Substitutions in a nanobody against HypA

The target was the bacterial hydrogenase nickel incorporation protein HypA.

Target sequence: MHDLHEADKILKVVLAKAEENNLKQVDQIEIKLGQIEEHGEIINPDNLAFNIRNLAKGTIAADAEINIVEIGGDIWELVSIEGI

Starting nanobody sequence: QVQLVESGGGLVQPGGSLRLSCVASGFTSSSSNPRPMGWFRQAPGKEREGLSRISSRVSYITSYSDSVKGRFTISRDNAKNTVYLQMNSLKPEDTAVYYCARRLVNVKNGVRLYYWGQGTQVTVSS

Predicted complex (target, then binder):
């Protein structure tokens, strides 16, 4: 479950920004992911998306498409969200 | 760059029907990347009014303004990158330019960005 920490952080920002913008549903999430190392392993984009999707169940982001583009550096960035 | 093009407007008598289409073009051709869309209208001298929205995923969650609820139906065909607005029981007060729009939130600065179509005129008169 340790690999859920970054997913949880990202989802919390998504939900906060959705509320600030009066979105009732989040359909798209765009993320830039660098080489974040944890326990000797780099966070895998597919696993990150899977974990965000699982954590999003029961929220307004439950059915969001999650698009991850890999970048340089040891950071992540939540770029944009779309919804209604 | 994504472009939205509305069509299907025209002149119609009160009580009539029209079906508007909004075709998205640009790099949105990926089958895994349809986007949420909305319909808006603007009558002369009035502010732009939101009418209906449709989600891009699963069962297509929809919403309607009170002014069109029960008369207008939003739908989509993702294979054609098209969103529709079926307008029934049209009234003279429905006369306006109708726009489809895509809205996103840039998280870094919190700015709402709208991508609007050119609009299509709907005129309801005797």
């Amino acid at each position: 479950m340790h690999d859920l920490h970054e997913a949880d952080k990202i989802l919390k920002v998504v939900l906060a920004k959705a509320e600030e913008n009066n979105l009732k549903q989040v359909d798209q999430i765009e993320i830039k992911l660098g080489q974040i190392e944890e326990h000797g392993e780099i966070i895998n984009p597919d696993n990150l998306a899977f974990n965000i999707r699982n954590l999003a169940k029961g929220t307004i982001a439950a059915d969001a498409e999650i698009n991850i583009v890999e970048i340089g550096g040891d950071i992540w960035e939540l770029v944009s969200i779309e919804g209604i | 760059q994504v472009q939205l093009v509305e069509s299907g407007g025209g002149l119609v008598q009160p009580g009539g029907s029209l079906r508007l289409s909004c075709v998205a073009s640009g790099f949105t051709s990926s089958s895994s990347n349809p986007r949420p869309m909305g319909w808006f209208r603007q009558a002369p001298g009035k502010e732009r009014e939101g009418l209906s929205r449709i989600s891009s995923r699963v069962s297509y969650i929809t919403s309607y303004s009170d002014s069109v609820k029960g008369r207008f139906t939003i739908s989509r065909d993702n294979a054609k990158n098209t969103v529709y607005l079926q307008m029934n029981s049209l009234k003279p007060e429905d006369t306006a330019v109708y726009y489809c729009a895509r809205r996103l939130v840039n998280v870094k600065n919190g700015v709402r960005l709208y991508y609007w179509g050119q609009g299509t005129q709907v005129t309801v008169s005797s």

All structures and effects on binding described here were computed, not measured.

1. Ser56His, in the nanobody's CDR2 (numbered sequentially along the chain), ranked worse than the starting design. Ser56 had made a backbone hydrogen bond to target Asp27, whereas the variant could not be placed reliably on HypA. The larger ring may not have fitted so close to the target.

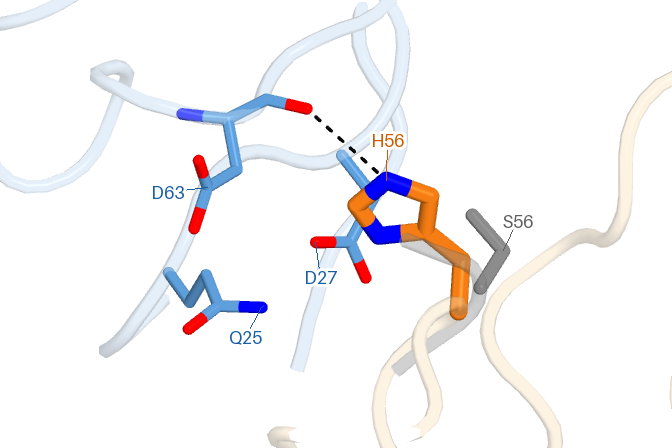
Ser56His is shown near target Gln25, Asp27 and Asp63, with the old side chain gray, the new one orange and target residues blue. In every panel, a dashed line is a polar contact in that particular model; only those that persist from model to model count as bonds in the text.

2. Val105Thr and Arg112Gln, both in CDR3, were disfavored by the calculation. Val105 had rested against target Asn21 and Ile81, and Arg112 had hydrogen-bonded to that same asparagine. Threonine puts a hydroxyl where valine has a methyl, which may suit the isoleucine poorly, but the variant's pose was uncertain and neither substitution could be singled out.

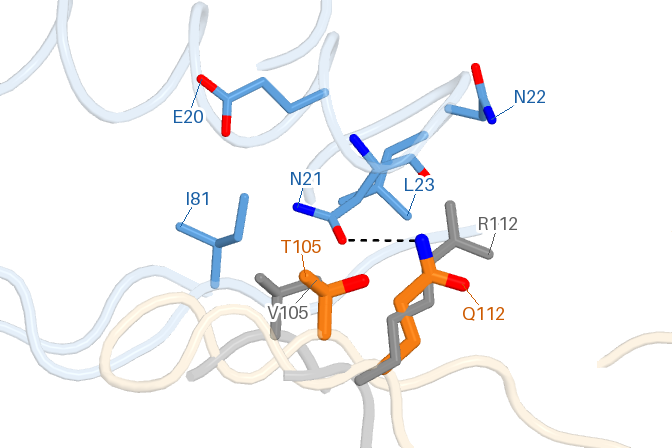
Val105Thr and Arg112Gln are shown with target Asn21, Leu23 and Ile81.

3. Arg102Val with Val105Asn was predicted to destabilize the complex. This step removed the charge that had formed a salt bridge with target Glu82 and put a polar amide where valine had met target Ile81. Either could have been costly, and no dependable model of the new contacts emerged.

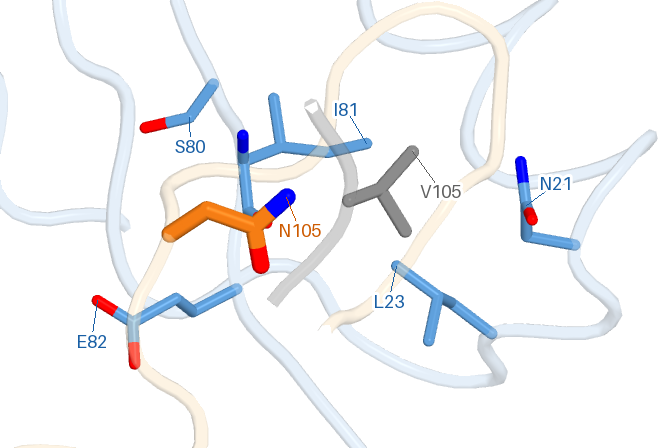
Val105Asn is overlaid on the earlier pose, near target Asn21, Leu23 and Ile81.

4. Ile61Thr with Arg102His ranked worse. Threonine offers less nonpolar surface than Ile61 had laid against target Gln25, and histidine, short and mostly neutral, is unlikely to replace arginine opposite target Glu82. These remained inferences, since the variant's placement was unresolved.

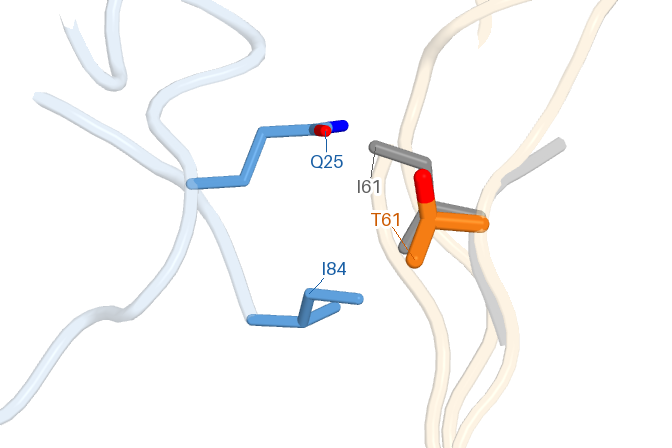
Ile61Thr is overlaid on the earlier pose, beside target Gln25 and Ile84.

5. Arg112Val left the ranking essentially unchanged and was not adopted. Arginine had hydrogen-bonded to both the backbone and side chain of target Asn21, which valine only grazed. Those bonds apparently added little, as can happen when water competes for polar groups.

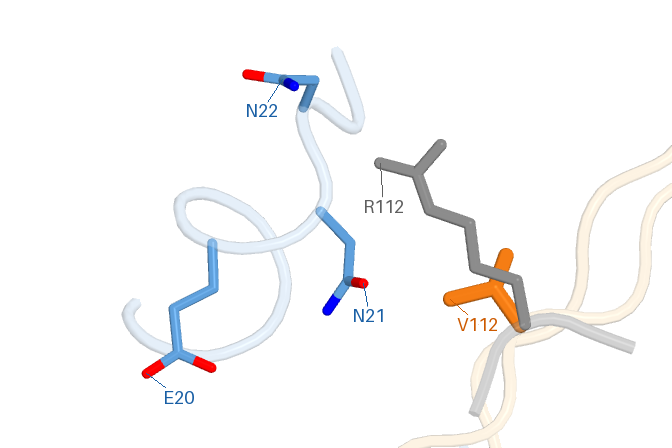
Arg112Val is shown with target Glu20, Asn21 and Asn22.

6. Arg35Phe with Val105Thr was expected to give a weaker binder. In CDR1, Arg35 had lain against target Gln28 and paired with the charge of target Glu82, a pairing phenylalanine cannot make. With position 105 also changed and no trustworthy pose, the cost could not be apportioned.

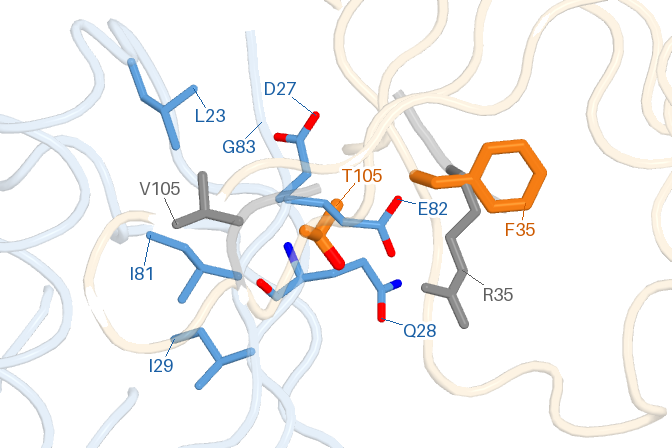
Arg35Phe and Val105Thr are overlaid on the earlier pose, near target Leu23, Gln28, Ile81 and Glu82.

7. Val105Thr with Gly110His was disfavored by the calculation. Gly110 had only brushed target Asn21, and the new contacts could not be established. Histidine may have strained the loop, or threonine may have been too polar beside target Ile81. Val105Thr had now appeared in three disfavored pairs, though never alone.

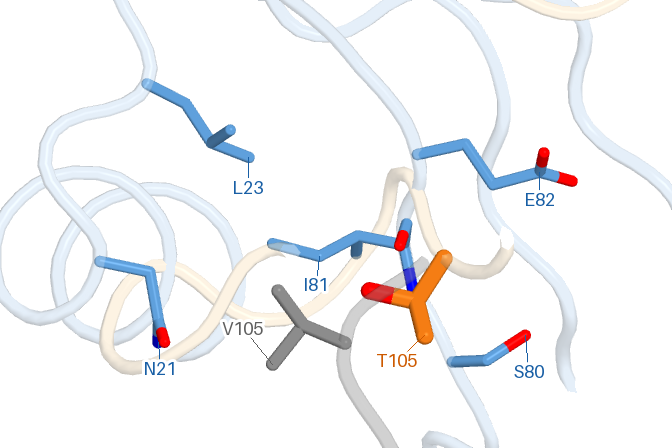
Val105Thr is overlaid on the earlier pose, near target Asn21, Leu23 and Ile81.

8. Arg35Gly was predicted to destabilize the complex, so the starting design remained the current lead. The substitution deleted the side chain that had reached target Gln28 and Glu82, and the binding geometry became uncertain. Losing a positive charge beside an acidic residue was a plausible cause, as was added loop flexibility.

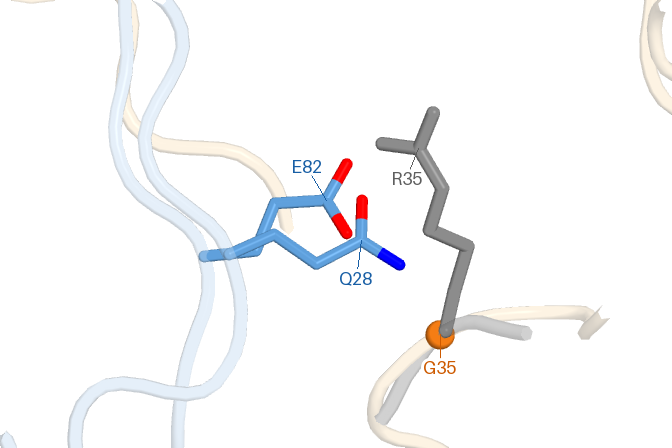
Arg35Gly is shown with target Gln28 and Glu82.

9. Asn106Asp ranked far better and became the current lead. Asparagine had made only glancing contact with target Val79 and Ser80, and aspartate merely skimmed the valine, so the contacts did not explain the gain. The flanking binder residues, Val105 and Val107, had bonded backbone to backbone with target Ile81 and Val79. The new charge might have favored a loop shape suited to that strand pairing.

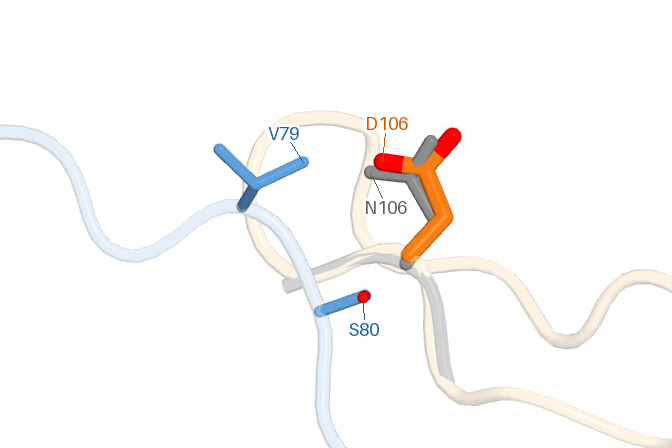
Asn106Asp is shown beside target Val79 and Ser80.

10. Arg112Gln ranked worse than the current lead. There, arginine had simply leaned on target Asn21, and glutamine kept that contact while adding a hydrogen bond. Elsewhere, however, binder Asn33 lost its hydrogen bond to target Gln28 and binder Arg35 its packing on that residue. This rearrangement may have outweighed the added bond and new contacts such as binder Phe40 against target Ile84.

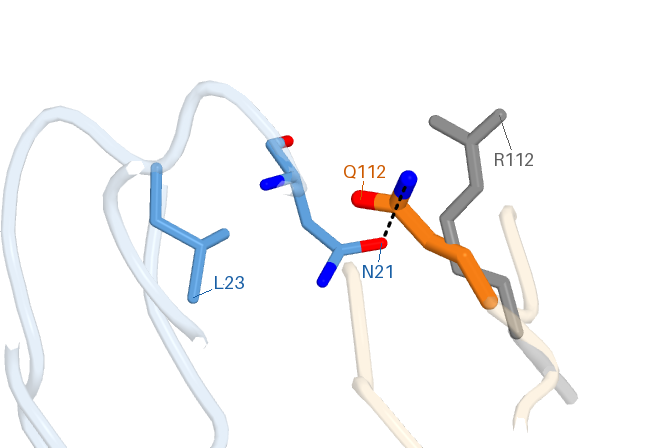
Arg112Gln is shown with target Asn21 and Leu23.

11. Arg103Thr with Val105Ile was predicted to stabilize the complex, and both were carried forward. Position 103 hardly met the target before or after. Ile105 kept valine's contacts, including the backbone bond to target Ile81, and also reached target Leu23. Binder Arg112 exchanged its packing on target Asn21 for a bond to that residue's backbone. Fuller hydrophobic packing by isoleucine was a reasonable explanation, although the step did not isolate it.

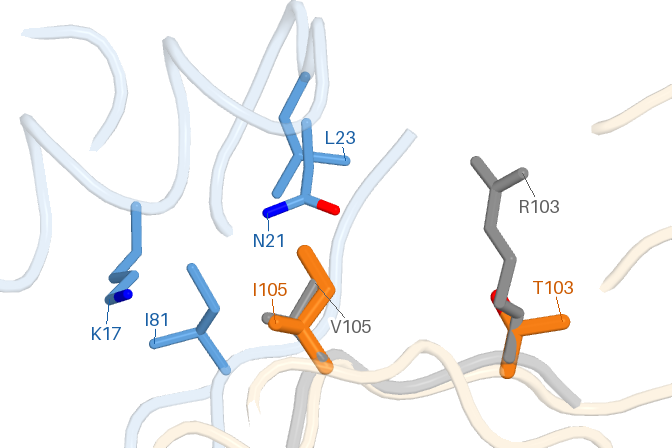
Arg103Thr and Val105Ile are shown with target Lys17, Asn21, Leu23 and Ile81.

12. Ser55Gly with Leu104Val was favored by the calculation, and both joined the current lead. Glycine gave up most of serine's contact with target Ile84, while valine sat against target Glu82 as leucine had. Binder Arg112 regained a hydrogen bond to the side chain of target Asn21. The smaller residues may have let the loops settle more comfortably, but their own contacts offered no clear cause.

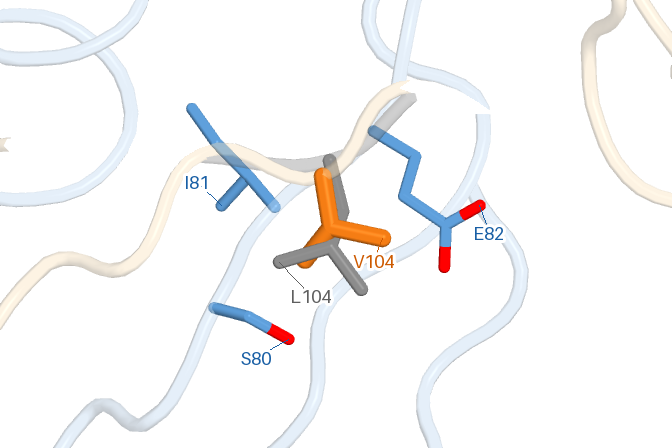
Leu104Val is shown beside target Ser80, Ile81 and Glu82.

13. Pro36Gly with Arg112Ala was expected to give a much weaker binder. Proline had nestled against target Asp27, Glu82 and Gly83, whereas glycine made only a backbone hydrogen bond to the aspartate. Alanine lost arginine's bonds to target Asn21. The nanobody shifted, gaining some packing but breaking the bonds from its Asn33 and Ser56 to target Gln28 and Asp27. Since valine had been tolerated at 112, losing the rigid proline seemed the likelier cause, though that comparison involved an earlier design.

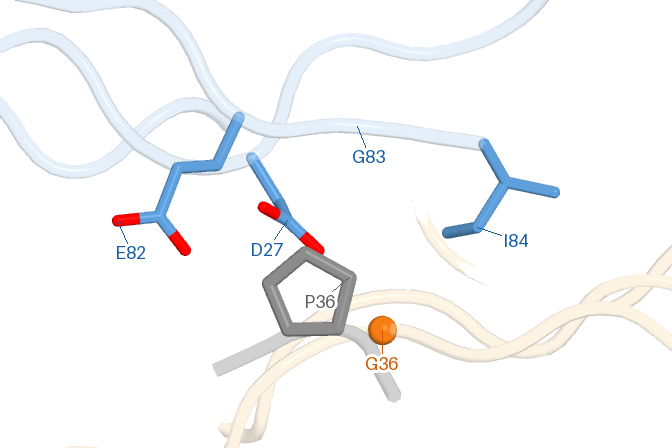
Pro36Gly is shown with target Asp27, Glu82, Gly83 and Ile84.

14. Ile61Ser with Ile105Val ranked worse. Ile61 had spanned target Lys24, Gln25 and Ile84, while serine instead hydrogen-bonded to target Asp63. Valine at 105 no longer reached target Leu23. The pose moved, and binder Asn33 and Arg35 lost their hold on target Gln28. Both substitutions trimmed nonpolar surface, for which the new contacts apparently did not compensate.

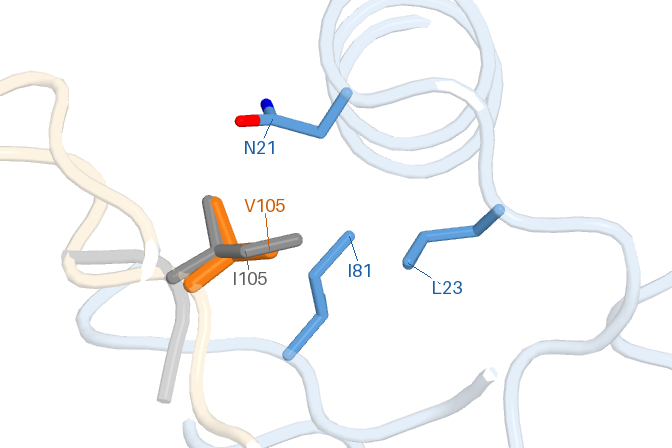
Ile105Val is shown with target Asn21, Leu23 and Ile81.

15. Arg102Lys was strongly disfavored by the calculation. Lysine preserved the salt bridge to target Glu82, although binder Asn33 lost its bond to target Gln28. Charge alone thus seemed insufficient. Arginine's flat guanidinium group can donate hydrogen bonds in a geometry that lysine cannot copy, which may have mattered here.

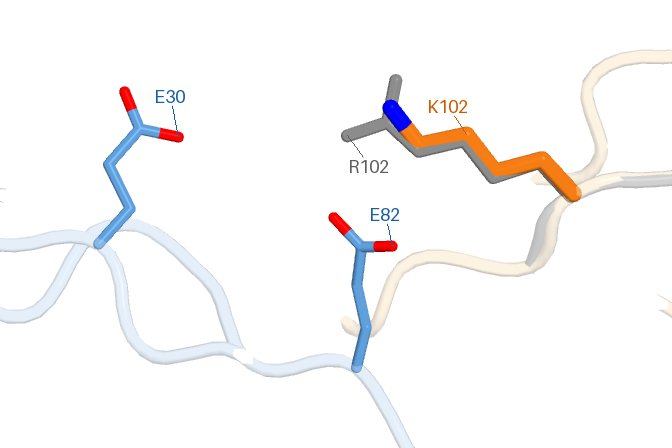
Arg102Lys is shown with target Glu30 and Glu82.

16. Arg102Gly was predicted to destabilize the complex. The salt bridge to target Glu82 vanished with no lasting contact in its place, and binder Arg112 lost a hydrogen bond to target Asn21. This again suggested a preference for arginine, but the contacts did not explain why glycine cost less than lysine.

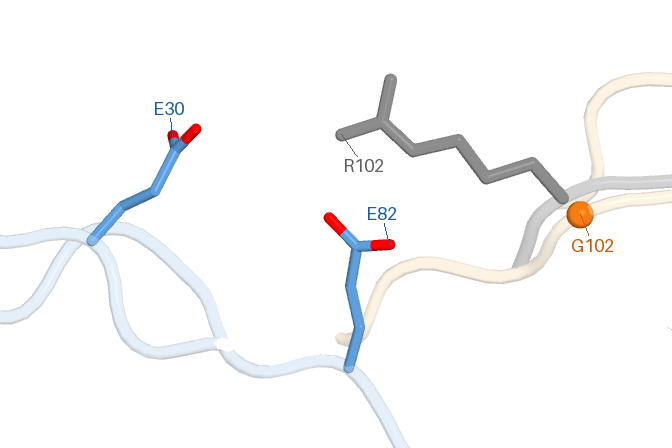
Arg102Gly is shown with target Glu30 and Glu82.

17. Arg35Gln with Ile61His ranked far worse. In the current lead, Arg35 had formed salt bridges with target Glu30 and Glu82, while neutral glutamine scarcely reached HypA. His61 still met target Gln25 and Ile84 but not Lys24, and binder Asn33 lost its bond to target Gln28. Loss of the charge was a likely contributor, in line with Arg35Gly, though histidine may have shared the cost.

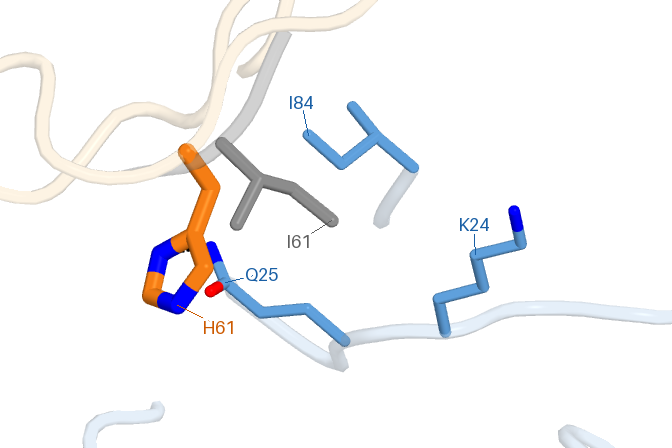
Ile61His is shown with target Lys24, Gln25 and Ile84.

The best design came from step 12 and carried Ser55Gly, Arg103Thr, Leu104Val, Val105Ile and Asn106Asp. It ranked far better than the starting nanobody, and its interface was predicted with confidence.

Final nanobody sequence: QVQLVESGGGLVQPGGSLRLSCVASGFTSSSSNPRPMGWFRQAPGKEREGLSRIGSRVSYITSYSDSVKGRFTISRDNAKNTVYLQMNSLKPEDTAVYYCARTVIDVKNGVRLYYWGQGTQVTVSS

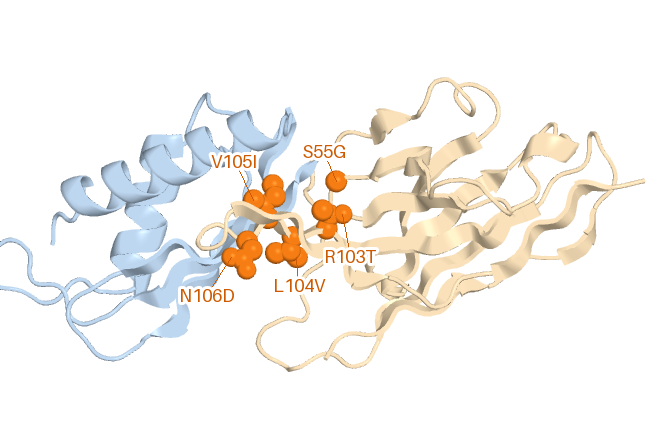
The whole final complex is shown with HypA pale blue, the nanobody pale orange and the side chains that differ from the start as orange spheres.

The predictions favored a binder that met HypA's acidic strand residues with arginine, at position 35 for target Glu30 and Glu82 and at 102 for Glu82. They also favored designs with proline at 36 and isoleucine at both 61 and 105, the last against target Leu23 and Ile81, although that evidence came from paired substitutions. Binder residues 105 and 107 paired their backbones with the target strand at Ile81 and Val79. Aspartate between them gave the largest predicted gain despite making little contact.

A small serine was preferred to histidine at binder position 56, beside target Asp27. The bond from binder Asn33 to target Gln28 looked worth preserving, since every variant that lost it ranked worse, though Asn33 itself was never substituted. Position 112 was less clear, tolerating valine in one design but not glutamine in another. Overall, the calculations argued against replacing Arg35 or Arg102, even with lysine in the latter case, against glycine at 36, and against polar or smaller side chains at 61 and 105.